Designing a minibinder against a CBS domain-containing protein

The binder covered a patch of a CBS domain-containing protein made of short strands, a neighboring helix and the loops around them. The patch mixed hydrophobic side chains with polar and acidic ones. All complexes described here were modeled, so their contacts and binding outcomes are predictions rather than measurements.

Target: MDTRIATTADGIMSRPVVTVPPGLEVGAIAGLIRKHRISGIPVVDPEDHVLGLISEYDLLAKTGGTAAEIMTTAVISVSPDTAISDVRQLLVSQHIGRLPVLSGGRLAGIISRGDLVALLATEWVCGVCGEPARGESPPASCPKCGGDTAGFTLQEQPPGP

Starting binder: MSKEEEIRYVRLTKKDKKGKKSKKSKKGKLNIFIILNPKKKKLSKKFVKLIKKILKPYDGVIIEILDKKGNILETITKEEFEELLEKYKEQ

Structure prediction before any mutation:
Amino acid sequence: MDTRIATTADGIMSRPVVTVPPGLEVGAIAGLIRKHRISGIPVVDPEDHVLGLISEYDLLAKTGGTAAEIMTTAVISVSPDTAISDVRQLLVSQHIGRLPVLSGGRLAGIISRGDLVALLATEWVCGVCGEPARGESPPASCPKCGGDTAGFTLQEQPPGP
Amino acid sequence: MSKEEEIRYVRLTKKDKKGKKSKKSKKGKLNIFIILNPKKKKLSKKFVKLIKKILKPYDGVIIEILDKKGNILETITKEEFEELLEKYKEQ
Repeated sequence: MDTRIATTADGIMSRPVVTVPPGLEVGAIAGLIRKHRISGIPVVDPEDHVLGLISEYDLLAKTGGTAAEIMTTAVISVSPDTAISDVRQLLVSQHIGRLPVLSGGRLAGIISRGDLVALLATEWVCGVCGEPARGESPPASCPKCGGDTAGFTLQEQPPGP
Repeated sequence: MSKEEEIRYVRLTKKDKKGKKSKKSKKGKLNIFIILNPKKKKLSKKFVKLIKKILKPYDGVIIEILDKKGNILETITKEEFEELLEKYKEQ
């Protein structure tokens, strides 16, 4: 398996990303968070450089009228070529809610734990012996019978988010 | 826009185990995005602890400070980066 395609942030990130400009008023931001049911909104300039993030905590705990005034400016992000194992460590092990994906300093996408769960919900079934295998692609060979990757079929997945 | 509010990125590139072959290490980059404002140089204690926790399992990391165009301004060691974090940590 070629790890460049199936195992990096670029392959799982969500886009387009709901963002706000730094001048947007807090009431409108709260509306966007409620409407889209998201836990973090990037604040971007007109060139999509990330200036900060706004969470529900920022809205509730901070005083200010605009995105720029309440945003958190110390932001952890990843690049499109970041390995999924590192993304998982940040989202799961370090309990980070959402990770912006930056390409050349510009916002390219965003990753949540839901994106990781979608990968785990994929199941392949060997056409020779019926052995299940989980992943975004069929295994190179069946771990039970040694059957070829072409013999696997995708089983129906649970509903997405 | 004020030119005093220039964005800086800190990019971490992990090395393979034992640091032997850099060719394999170009995968798995982490970008830590820190906005450097000359008038607001304080990082929260929680954020500093988080960054140190993220770095702990990586023996060999290359840390690059970038401008917003992606040009490398400086390459520093993990130890130098940890000293920088302590310098800007709020008390």

The 91-residue binder met the target with two strands, its first helix and nearby loops. Each variant made several edits to the running best, so no outcome could be assigned to one edit alone. Residues belong to the binder unless marked as the target's.

1. The first variant was N31R/I35L/I51F/K53L. On the second strand, N31 had grazed target S77 to S79, and I35 target V50, L51 and T73. On the helix, I51 had rested on target I76 and K53 on target Q94. Swapping in these edits left a weaker predicted binder. The complex could not be modeled reliably, so no contacts explained the loss, though phenylalanine may have been too bulky at 51.

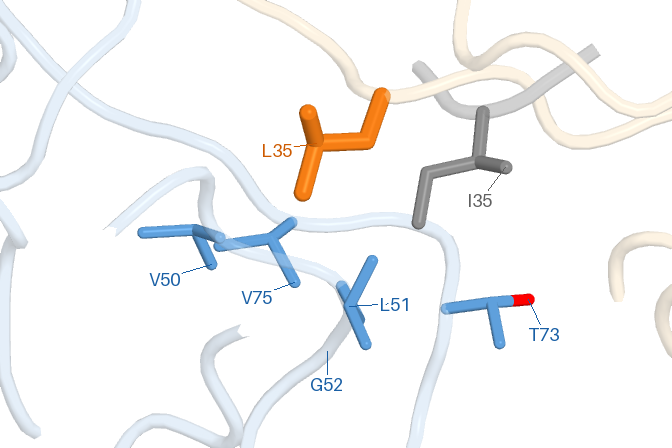
I35L near target V50, L51, T73 and V75, with the old side chain gray, the new one orange and target residues blue. Here and below, any dashes link polar atoms that lie close in one sampled model; the description keeps to bonds found in a majority of the models.

2. Returning to the starting design, K3E/G28N/N31D/F33W changed two loop residues with little or no target contact, along with N31 and its strand neighbor F33, which lay against target L102. Following these edits, the binder was predicted to bind about as tightly as the running best. D31 hydrogen-bonded through the backbone to target T82. W33 paired its backbone with target S77 and spread over target S77, S79 and L102. The larger ring evidently fitted, but the edits were not kept.

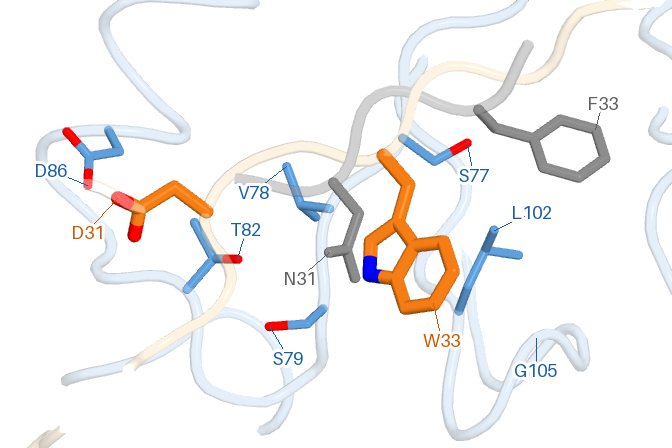
F33W and N31D beside target S77, S79, T82 and L102.

3. In E4Y/N31E/L50I/K53N, loop residue E4 had made no lasting contact and N31 only faint ones. L50 had covered target I76, Q94 and I96, with K53 also against target Q94. Predicted binding under these edits was improved, and the variant became the running best. Y4 settled on target P22 and L51. E31 formed backbone and side-chain hydrogen bonds with target S79 and a backbone bond to target T82. I50 kept target Q94 and I96, while N53 hydrogen-bonded to target Q94, a natural pairing of amides. Better strand pairing and this new bond plausibly outweighed I54 losing touch with target Q94.

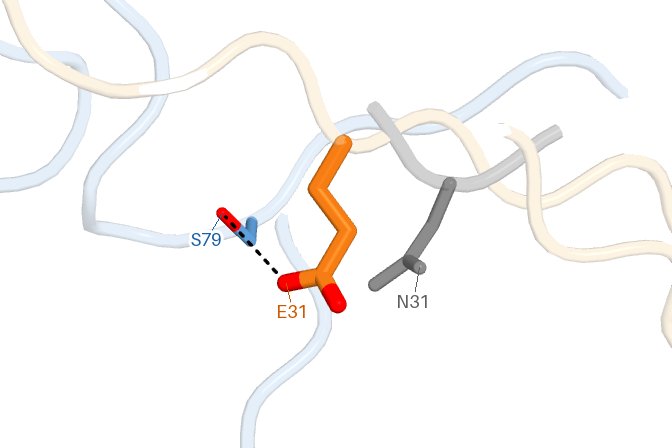
N31E beside target S79, with the old binder superimposed on the new pose.

4. Y4R/K29M/L36G/F47N replaced the tyrosine on target P22 and L51, a loop lysine whose backbone bonded to target D81, a strand leucine without steady contacts, and the helix phenylalanine on target A74 and I76. These edits left a weaker binder in the prediction. R4 found no partner, M29 lost the backbone bond, and N47 only brushed target A74. I54 gained contacts, but I50 and I51 each lost one. A small polar residue probably covered the hydrophobic patch poorly, and glycine may have loosened the strand.

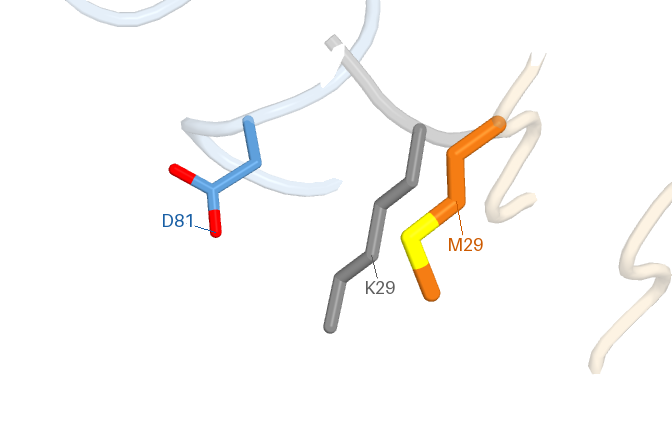
K29M beside target D81.

5. K26E/I32K/I50F/Y58E altered a free loop lysine, strand residue I32 on target L90, I50 on target Q94 and I96, and Y58, which skimmed target D86. Following these edits, the binder was expected to bind far less tightly. No dependable pose emerged. A charge next to target L90 and a bulky ring at 50 were both reasonable suspects.

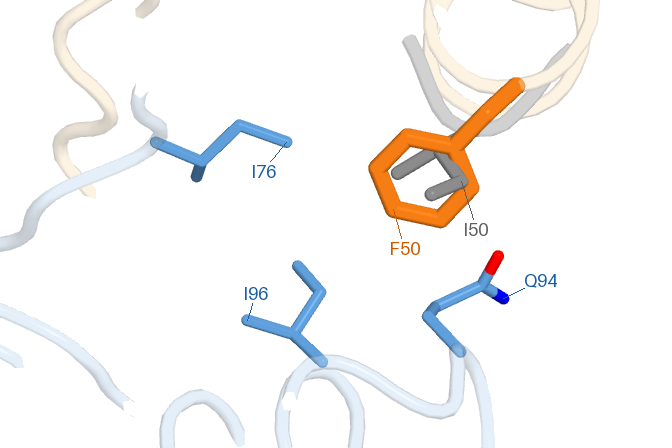
I50F among target I76, Q94 and I96.

6. Before K27Y/L30R/I35F/F47Y, K27 had grazed target A83 and L30 had leaned on target D86. I35 had covered target V50 and V75, pairing with the latter's backbone, and F47 had sat on target A74 and I76. Computed binding under these edits was impaired. R30 gained a salt bridge to target D86, and F35 kept the old contacts. However, Y47 traded target A74 for target T72, while E31, F33 and I51 lost their packing on target S79, L102 and I76, respectively. The added charge pairing apparently did not make up for the poorer fit.

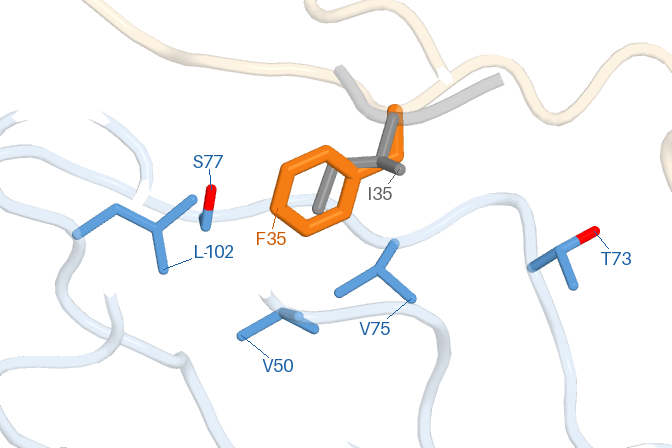
I35F beside target V50, V75 and L102.

7. Y4D/K27M/G28W/F33Y changed Y4 on target P22 and L51, two loop residues at the fringe near target A83, and F33, which now bonded to target S77 as well as touching target L102. Swapping these in gave a weaker predicted binder. D4 and M27 made no steady contact, and W28 merely brushed target D86. Y33 stayed on target L102 but lost its bonds to target S77. E31 also lost a hydrogen bond to target S79, and I32 left target L90, suggesting that the strand had shifted.

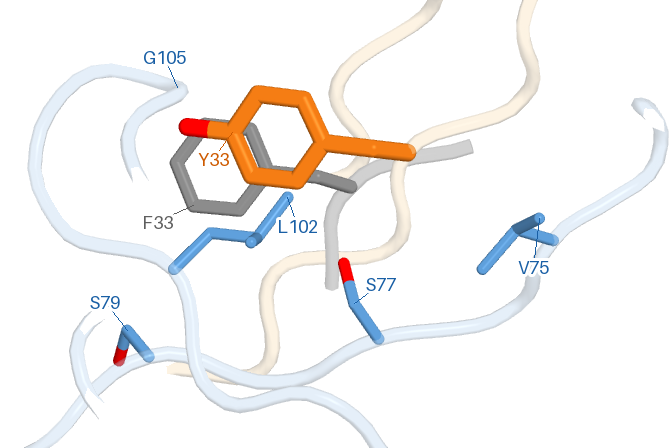
F33Y beside target S77, S79, L102 and G105.

8. K26I/L30K/E31S/L43W replaced the free K26, L30 on target D86, E31 bonded to target S79 and T82, and loop residue L43 at the edge of target A74. Following these edits, the binder was predicted to bind less tightly. W43 reached target A74, but K30 left target D86 and S31 kept only glancing contacts. Loosening this end of the strand likely cost more than the tryptophan added.

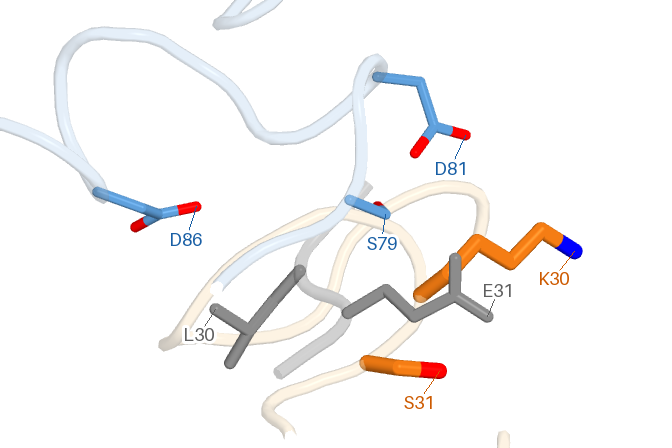
E31S and L30K near target S79, D81 and D86.

9. Y4K/E31V/F33M/I35F changed Y4, on target P22 and L51, and the strand residues paired with target S79, S77 and V75. Modeled binding under these edits was roughly preserved, and the running best stood. K4 made no steady contact. V31, M33 and F35 lost their hydrogen bonds but still lay against target S79, L102, and V50 and V75, respectively. K14 gained a salt bridge to target D86. Retained packing and that bridge may have compensated for the lost bonds.

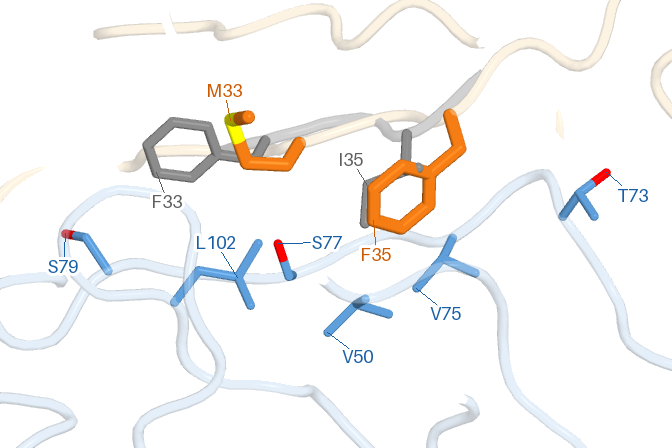
I35F and F33M beside target V50, V75, S77 and L102.

10. In K14F/G28N/F33W/L36I, strand residues K14 and L36 had lacked steady contacts, G28 had skirted target D81 to A83, and F33 had engaged target S77 and L102. These edits left a stronger predicted binder, which became the running best. W33 kept the phenylalanine's contacts and extended onto target G104 and G105, whose lack of side chains leaves room for a broad ring. F14 and N28 had no steady partner, I36 grazed target T73, and E31 lost its side-chain bond to target S79. Since G28N and F33W had brought no gain in variant 2, any benefit from them seemed to depend on the surrounding sequence.

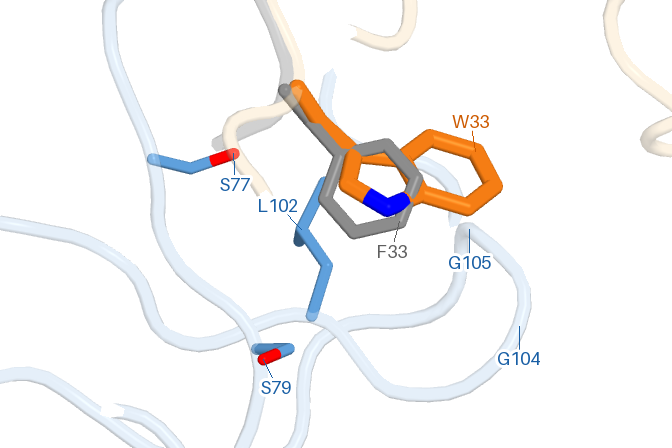
F33W beside target S77, L102, G104 and G105.

11. K29R/E31R/I36Q/K46Q altered E31, still paired with the backbone of target S79, and residues that lightly touched target D81 (K29), T73 (I36) and H95 (K46). Following these edits, the binder was computed to bind less tightly. R29 stayed peripheral, Q36 and Q46 had no steady contacts, and R31 lost the backbone pairing. F47 also slipped off target V75. As in variant 1, arginine at 31 accompanied a decline, perhaps because it fitted this stretch poorly.

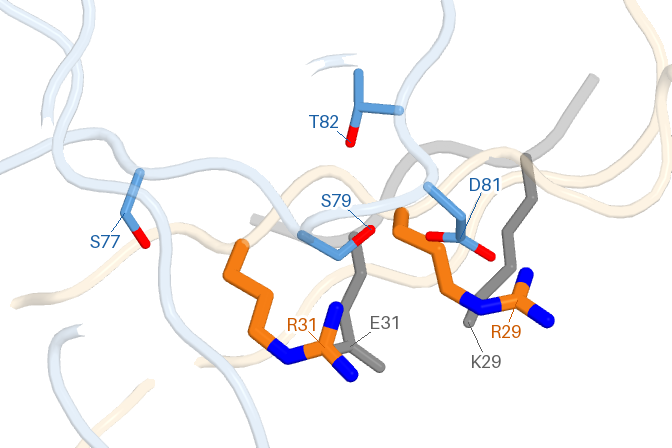
E31R and K29R near target S79, D81 and T82, with the old binder superimposed on the new pose.

12. Before E31Q/I34T/K40H/F47W, E31 had paired with target S79 and I34 had brushed target V75. Loop residue K40 had lain on target T73, and F47 across target A74, V75 and I76. Predicted binding under these edits was impaired. Q31 kept its pairing, and T34 and W47 bonded to the backbone of target V75 and A74, respectively. But W47 now packed only on target A74, H40 lost its contact, and Y4 came away from the target. The new hydrogen bonds seemingly could not replace the lost hydrophobic cover.

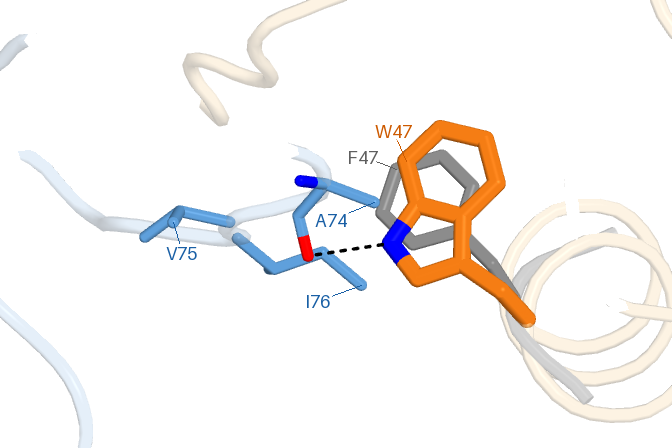
F47W beside target A74, V75 and I76.

13. K17S/I35R/N53I/I54A replaced a loop lysine near target Q89, I35 on target V50 and V75, N53 bonded to target Q94, and helix residue I54 on target L90. Swapping these in left a far weaker predicted binder. R35 bonded to the backbone of target V50 and L51 but gave up target V75. I53 could not form the amide bond, A54 no longer reached target L90, and Y4 detached. Disturbing strand and helix together probably explained the size of the loss.

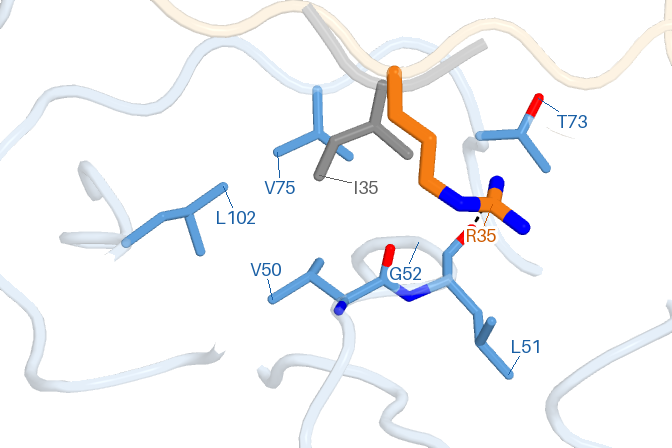
I35R beside target V50, L51 and V75.

14. Y4L/I7V/N28D/N37Q changed only loops. Y4 had touched target P22, L51 and A68, I7 target L51, and N37 just the edge of target T73, while N28 had been free. Following these edits, the binder was expected to bind about as tightly as the running best, which was retained. Q37 packed on target T73, whereas L4, V7 and D28 had no steady contacts. The amino-terminal contacts therefore appeared to contribute little.

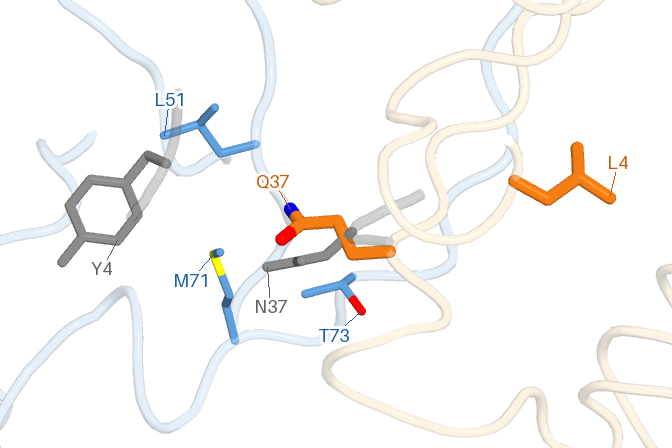
Y4L and N37Q near target L51, M71 and T73, with the old binder superimposed on the new pose.

15. Y4E/K18N/I51V/E82L replaced Y4 on target P22, L51 and A68, and I51 on target I76. Neither loop residue K18 nor E82, on the second helix, had held a steady contact. Predicted binding under these edits was improved, making this the running best. E4, N18 and L82 had no lasting partners, V51 only grazed target I76, and F47 lost target V75. The contacts did not explain the gain, which may have arisen within the binder's own fold.

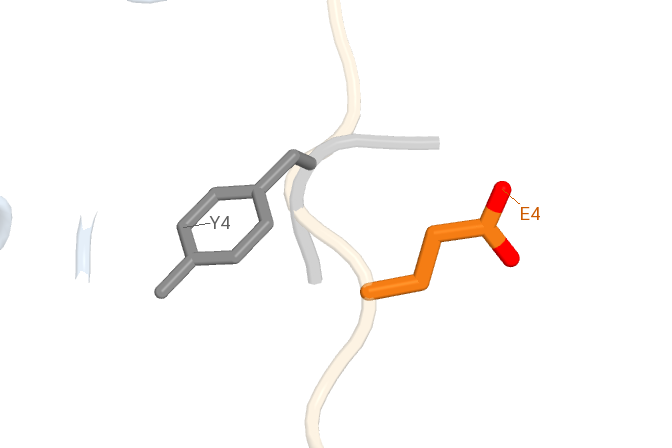
Y4E, with the old binder superimposed on the new pose and no target residue close enough to draw.

The best design overall combined variants 3, 10 and 15, with position 4 returning to glutamate. It was predicted to bind far better than the start, through a confidently modeled interface.

Final binder: MSKEEEIRYVRLTFKDKNGKKSKKSKKNKLEIWIIINPKKKKLSKKFVKIVKNILKPYDGVIIEILDKKGNILETITKEEFLELLEKYKEQ

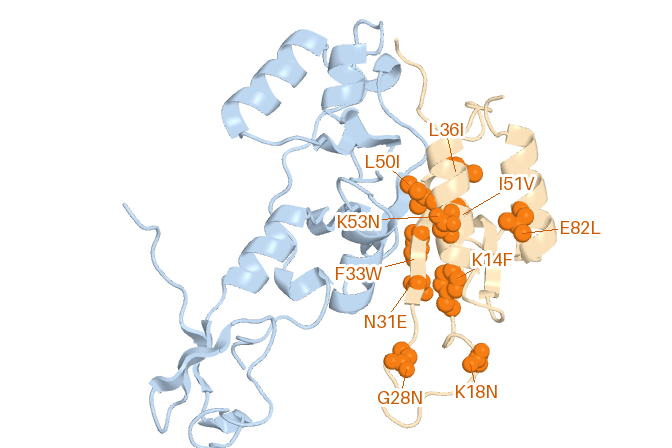
The final complex, with the target pale blue, the binder pale orange and side chains that differ from the start as orange spheres.

For this target, the predictions favored a binder strand paired with the backbone of target V75 and S77. It carried isoleucine at 35, against target V50, V75 and L102, and a large nonpolar residue at 33, tryptophan in the best design, over target L102 and G105. Leucine at 30 lay on target D86. Glutamate at 31 accompanied one gain, although it held no firm contact in the final model.

On the helix, the predictions favored phenylalanine at 47 over target A74 and I76, isoleucines at 50 and 54 covering target I76, L90 and I96, and asparagine at 53 bonded to target Q94. At the rim, I7 met target L51, Y9 target G105 and K68 target D45, while position 4 needed no contact.

The changes to avoid, each seen only alongside other edits, were positive charges at 30, 31, 32 or 35, phenylalanine at 50 or 51, hydrophobic residues at 53, alanine at 54, and all the replacements tried for F47. New salt bridges and hydrogen bonds generally did not rescue predicted binding once the central hydrophobic packing was lost.